Mutations in a minibinder against an anti-sigma factor antagonist

Target, the anti-sigma factor antagonist of Amycolatopsis bartoniae (possibly a single domain of it): MRVNVEKHGEGTVLAVSGDIDMVTAPEFEKQVLAVVRERPGTLVVDLGGVDFLGSAGLTALVAAHQEAGDHTELKVVAASSATARPLQLTGLDQEIPVFATRDEALGG

Starting binder, 87 residues: SRSLADAIEILSFKFFLAYRMGKDGEAEKKIKKKLEKIIEDFDLDEEEVNILRDFYDQYMDAKDDPEKIKKLQISMDELRKELIKND

Structure prediction before any mutation:
């Protein structure tokens, strides 16, 4: 699993590639929470490079959403069956805005 | 089967969320109800239903043991990966 943090004006993009599973989710969660705690106006978690999103990764997004509160707008980019489907099946897409592309998430 | 993979994902999320963030005993009752709803709603054969029931039994035995929970979650992830790969 690889994580890259990019600044895009007032927003921050956290781009992830590889698998987010029981082995890698602790590092994923640590990275997302570290960015949220810097209190950016917007944080986009871009899952475009993710090949597997397990329950540990989904729970990390729950934790990030709770930490973001009202100070950070948390958004997710997910368009593949490996990422968008777990978000839909669990209903997490009803709590966190999910976009098909990074441009849509940043342009909102 | 794709239905089994989806069912495992939902169930695994309920288990892991309850383990990490659930603080009331009603979380376990909600998981049992969710399991029965998955069995009713998904197109699963008897063997696939037994797989889900076995995961639920493992969760109920493991929920107070971090190492058993970790092992259960790894095995659920492994099976879901295999089901997706063979699709």
């Amino acid at each position: 699993m690889r994580v890259n943090v990019e600044k895009h004006g007032e927003g921050t993009v956290l781009a992830v590639s590889g698998d987010i599973d029981m082995v890698t989710a602790p590092e994923f969660e640590k990275q997302v929470l570290a960015v949220v705690r810097e209190r950016p106006g917007t944080l986009v978690v871009d899952l475009g490079g993710v090949d597997f999103l397990g329950s540990a990764g989904l729970t990390a997004l729950v934790a990030a959403h709770q930490e973001a509160g009202d100070h950070t707008e948390l958004k997710v980019v997910a368009a593949s069956s490996a990422t968008a489907r777990p978000l839909q099946l669990t209903g997490l897409d009803q709590e966190i805005p999910v976009f098909a592309t990074r441009d849509e998430a940043l342009g909102g | 089967s794709r239905s089994l993979a989806d069912a495992i994902e939902i169930l695994s999320f309920k288990f892991f969320l309850a383990y990490r963030m659930g603080k009331d005993g009603e979380a376990e009752k909600k998981i049992k109800k969710k399991l029965e709803k998955i069995i009713e709603d998904f197109d699963l054969d008897e063997e696939e239903v037994n797989i889900l029931r076995d995961f639920y039994d493992q969760y109920m035995d493991a929920k107070d043991d971090p190492e058993k929970i970790k092992k259960l979650q790894i095995s659920m992830d492994e099976l879901r990966k295999e089901l997706i790969k063979n699709d």

The target site combines helical residues (E29, S55, A56, L58, T59, V62, A63, Q66, R85, P86, L89, T90) with loop residues (D19, D21, M22, F52, L53, G54). The binder faces it with helices 1 and 4. All structures and binding outcomes here come from computation, not experiment. Each candidate is built on and compared with the baseline, the best design so far. Mutated positions always belong to the binder.

Candidate 1. E to D at position 9 and R to N at position 20 give a predicted loss. In helix 1, D9 still touches target P86, but N20 gives up arginine's salt bridge to target E29 and its packing on T59. The short, neutral amide probably cannot reach either.

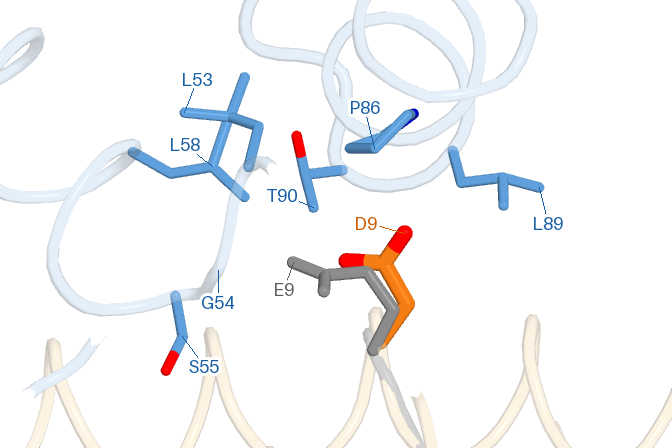
E to D at position 9 near target S55, P86 and L89; in close-ups, old side chains are gray, new ones orange and target residues blue. Here and below, any dashes link polar atoms that lie close in one sampled model; some don't hold up in repeat predictions, and the text doesn't count them.

Candidate 2. With Q to D at position 73 and I to E at position 74, the binder underperforms in silico. Both helix 4 residues still touch target M22, but position 73 loses its hydrogen bond to target S55. Carboxylates may be costly to bury against a nonpolar methionine.

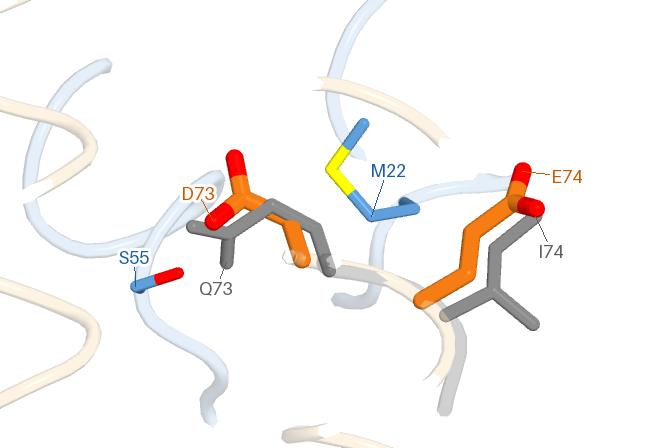
Q to D at position 73 and I to E at position 74, with target M22 and S55.

Candidate 3. L to V at position 17 and R to K at position 80 leave predicted binding about level. Valine, like leucine, only grazes target T59 and V62. K80 keeps the packing on target F52 without arginine's hydrogen bond to the L53 backbone, suggesting that this bond is dispensable.

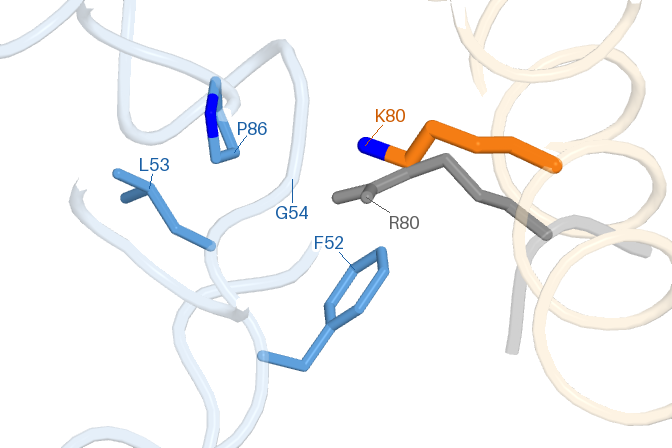
R to K at position 80, with target F52 and L53.

Candidate 4. F to M at position 13, F to H at position 16 and I to L at position 74 score about even with the baseline. M13 keeps target L58 and T90, exchanging V62 for S55. H16 leaves target T59 but hydrogen-bonds to S55, while L74 stays on M22. Side chains of comparable bulk seem to cover this surface similarly.

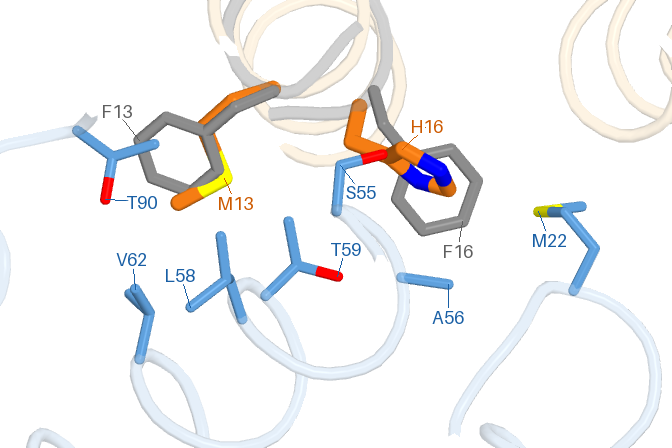
F to M at position 13 and F to H at position 16, with target M22, S55, L58 and T90.

Candidate 5. R to S at position 20, K to L at position 70 and K to W at position 81 bring a large predicted loss. No reliable complex emerges, so the new contacts are unknown. In the baseline, K70 lies on target M22, R20 pairs with target E29, and K81 with D19 and D21. Removing these charge pairs is a plausible cause.

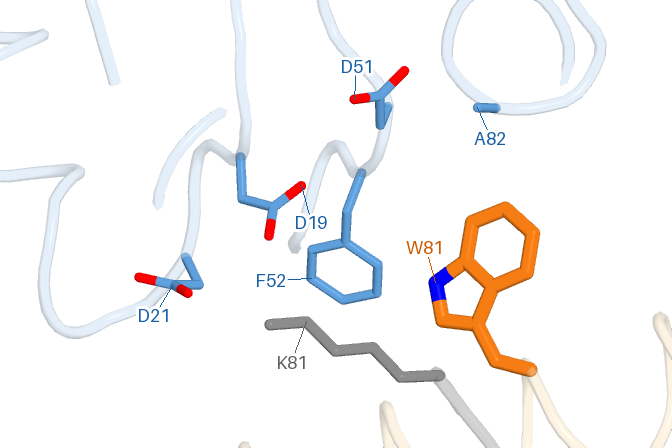
K to W at position 81, with target D19, D21 and F52.

Candidate 6. The combination of E to W at position 9, F to W at position 16 and K to Y at position 81 scores far below the baseline. Its placement is too uncertain to read contacts from. Tryptophans might crowd target P86 and the S55 to T59 stretch, and tyrosine cannot supply lysine's charge.

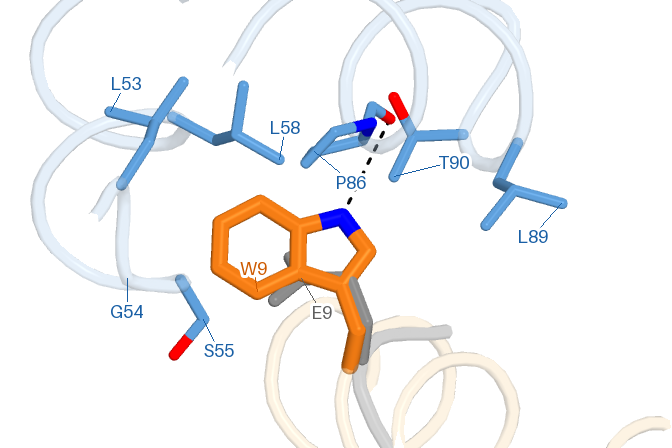
E to W at position 9, with target S55, P86 and L89.

Candidate 7. D to V at position 6, F to V at position 16 and D to M at position 77 are predicted to weaken binding greatly. Docking is again unresolved. The mutations remove the acid paired with target R85, shrink the side chain covering M22 and T59, and replace an aspartate beside F52. Their effects cannot be separated.

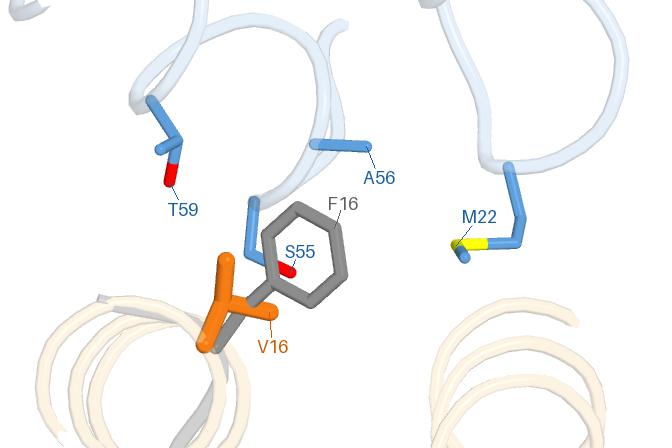
F to V at position 16, overlaid on the baseline pose, with target M22, S55, A56 and T59.

Candidate 8. With R to Q at position 2 and R to L at position 80, the binder outperforms the baseline in silico. Q2 removes a positive charge near target R85, presumably easing repulsion. L80 gives up the backbone hydrogen bond but offers target F52 a wholly nonpolar partner. Binder I84 now also packs on F52, and binder E9 and L17 engage target L89 and V62, respectively. Both mutations enter the baseline.

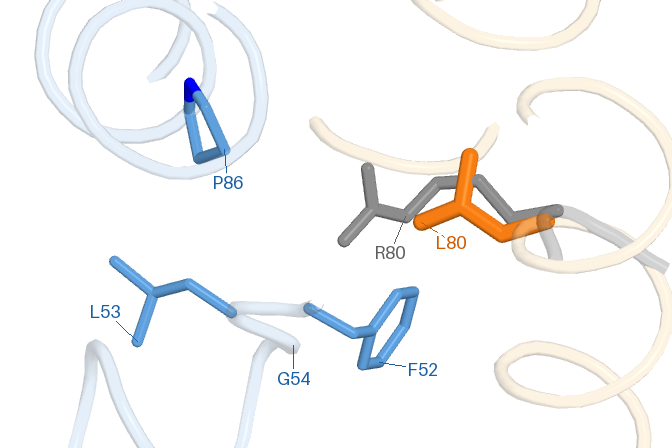
R to L at position 80, with target F52 and L53.

Candidate 9. R to Q at position 20, M to Q at position 21 and Q to R at position 73 produce a large predicted loss. Q20 lacks the salt bridge to target E29, and Q21 abandons methionine's packing on T59, V62 and A63. R73 hydrogen-bonds to target T59 instead of S55, which apparently cannot offset the loosening of helix 1.

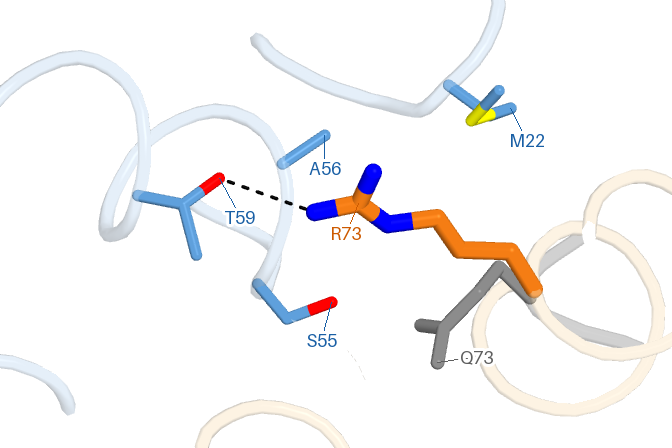
Q to R at position 73, with target M22, S55, A56 and T59.

Candidate 10. Q to D at position 2 and D to R at position 6 make little predicted difference. R6 still packs on target L89, while the salt bridge to target R85 passes from binder D6 to D2 and E9. That arginine seems to accept an acidic partner from several positions.

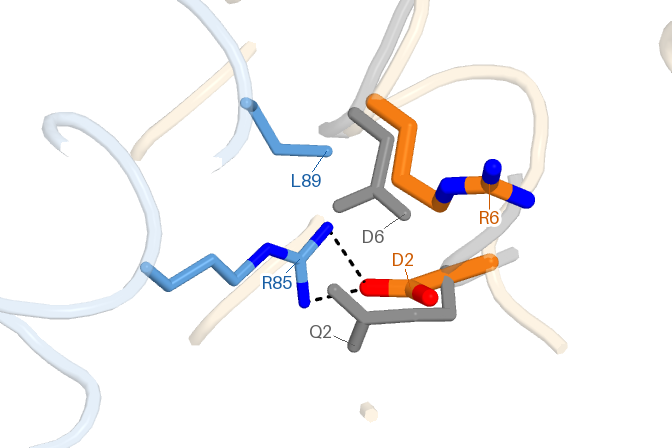
Q to D at position 2 and D to R at position 6, with target R85 and L89.

Candidate 11. Carrying I to V at position 74, K to E at position 81 and I to L at position 84, the binder underperforms badly in silico. V74 stays on target M22, but L84 slips off F52. E81 replaces the salt bridges to target D19 and D21 with a like charge near D19, making repulsion a likely contributor.

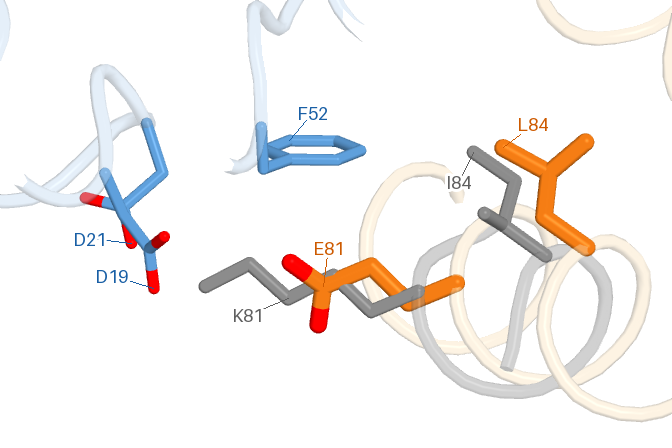
K to E at position 81 and I to L at position 84, with target D19, D21 and F52.

Candidate 12. F to V at position 13 and K to L at position 81 score far below the baseline. The smaller V13 keeps target L58 and T90 but exchanges V62 for S55. L81 packs on target F52 yet cannot pair with D19 or D21. Since M13 shifts contacts similarly in candidate 4 with no predicted loss, the missing charge is the stronger suspect, though reduced bulk may contribute.

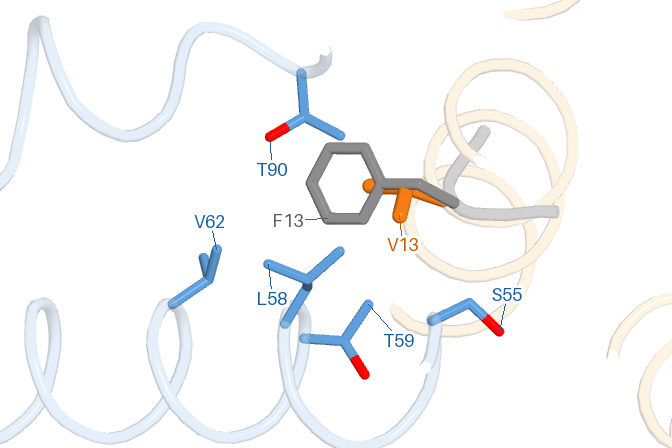
F to V at position 13, with target S55, L58, V62 and T90.

Candidate 13. E to R at position 9, F to Y at position 13 and F to I at position 16 yield neither a clear predicted gain nor a loss. R9 keeps target P86 and L89 and adds packing on R85, despite their like charges. Y13 trades target V62 for T59, and I16 lets go of M22. New contacts, including a hydrogen bond from binder R20 to target T59, may balance the costs.

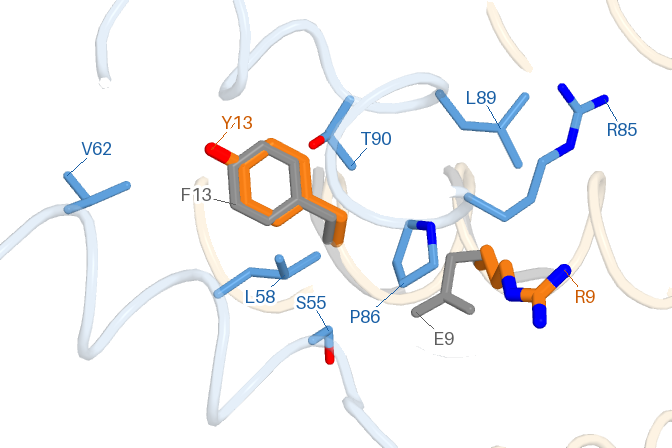
F to Y at position 13 and E to R at position 9, with target L58, R85, P86 and T90.

Candidate 14. I to F at position 74 and D to M at position 77 are predicted to weaken binding. F74 remains on target M22. M77 packs on target D21, M22 and F52 but cannot make aspartate's hydrogen bond to the M22 backbone. Binder F16 also loses M22, so added bulk may disturb the fit there.

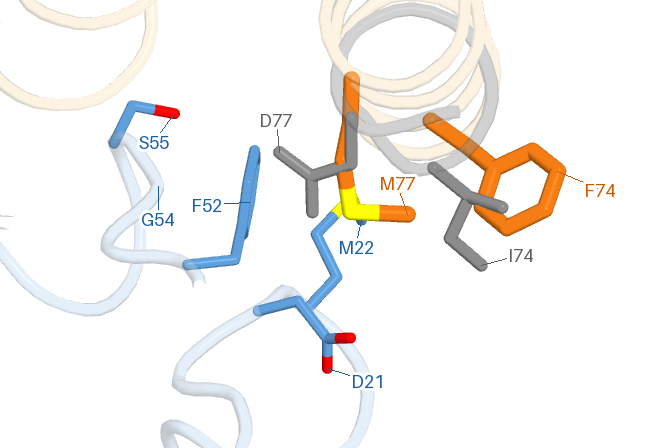
I to F at position 74 and D to M at position 77, with target D21, M22 and F52.

Candidate 15. R to M at position 20 and I to F at position 84 result in a large predicted loss. F84 still packs on target F52, and M20 on T59, but the salt bridge to E29 is gone. Binder L17 and M21 also lose target V62 and A63, respectively. Length without charge appears insufficient at position 20.

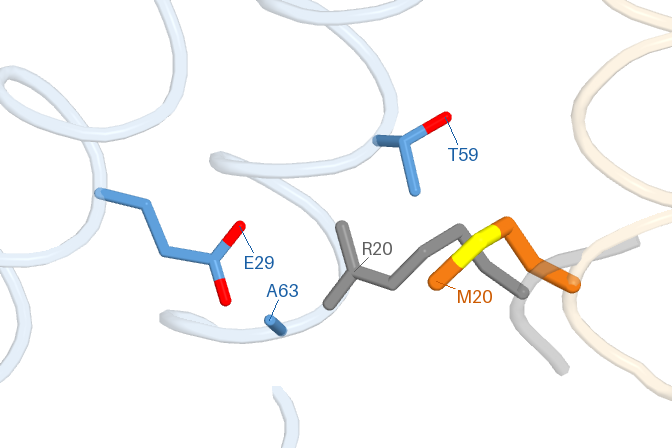
R to M at position 20, with target E29, T59 and A63.

Candidate 16. E to L at position 9, K to E at position 33 and Q to M at position 73 give a predicted gain. L9 keeps target P86 and L89 and adds G54, while M73 stays on target M22. Nonpolar side chains plausibly suit both patches, even though binder positions 12 and 73 lose their hydrogen bonds to target S55. Position 33, in helix 2, has no stable target contact before or after. All three mutations enter the baseline.

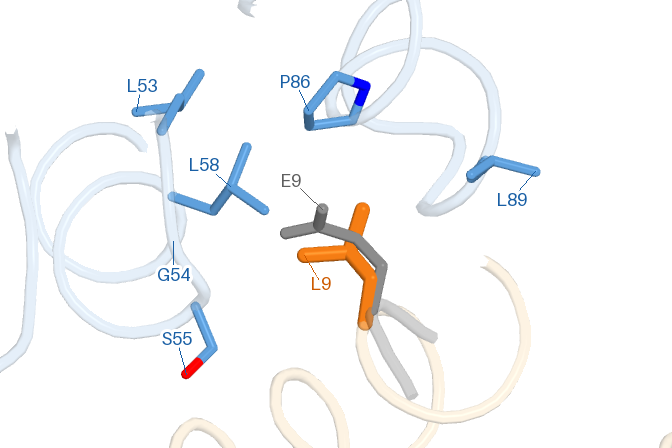
E to L at position 9, with target G54, P86 and L89.

Candidate 17. E to K at position 47 and I to L at position 84 score about level with the baseline. Position 47, in helix 3, makes no lasting target contact either way. L84 packs on target F52 as isoleucine does, hinting that this swap is not the main problem in candidate 11. Neither mutation is kept.

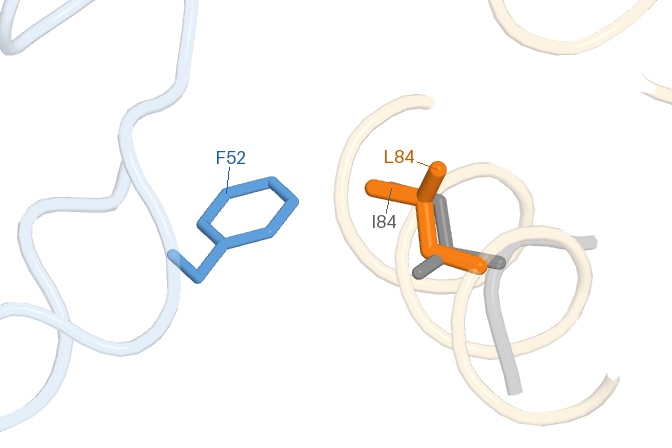
I to L at position 84, with target F52.

The best design is candidate 16, which carries Q2, L9, E33, M73 and L80. It scores far above the starting binder, with a confidently modelled interface.

Final sequence: SQSLADAILILSFKFFLAYRMGKDGEAEKKIKEKLEKIIEDFDLDEEEVNILRDFYDQYMDAKDDPEKIKKLMISMDELLKELIKND

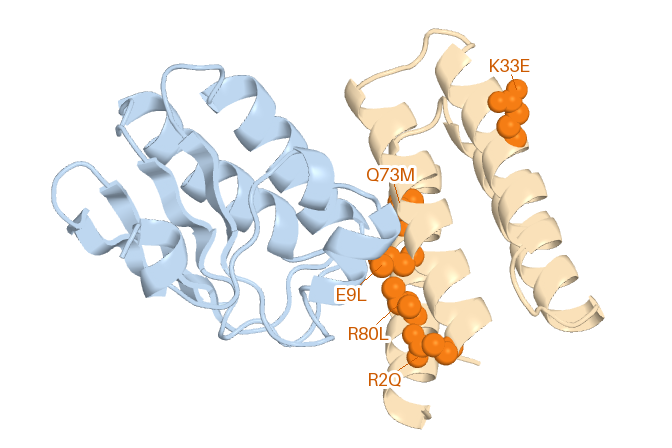
The final complex, with the target pale blue, the binder pale orange and side chains that differ from the start shown as orange spheres.

Because mutations always come in groups, preferences at single positions are inferences. The predictions favor a nonpolar interface anchored by charge pairs. Binder R20 pairs with target E29, and binder K81 with target D19 and D21. Every candidate that replaces either residue underperforms in silico. Target R85 appears to prefer a nearby acid, such as binder D6, and no positive charge at position 2.

On helix 1, the predictions favor L9 and I10 against the target's P86 and L89 patch, and L17 and M21 against its V62 and A63 patch. Positions 13 and 16 cover target L58, T90, A56 and T59 with substantial side chains: F, M or Y at 13, and F, H or I at 16. Valine at either position, or tryptophan at 9 or 16, occurs only in candidates with large predicted losses.

On helix 4, the favored arrangement surrounds target M22 with the lysine chain of K70, M73, and I or L at 74, while D77 hydrogen-bonds to its backbone. Target F52 is covered by L80 and by I or L at 84. The predictions argue against acids at 73, 74 or 81 and against replacing D77 with methionine, whereas hydrogen bonds to target S55 and L53 appear expendable.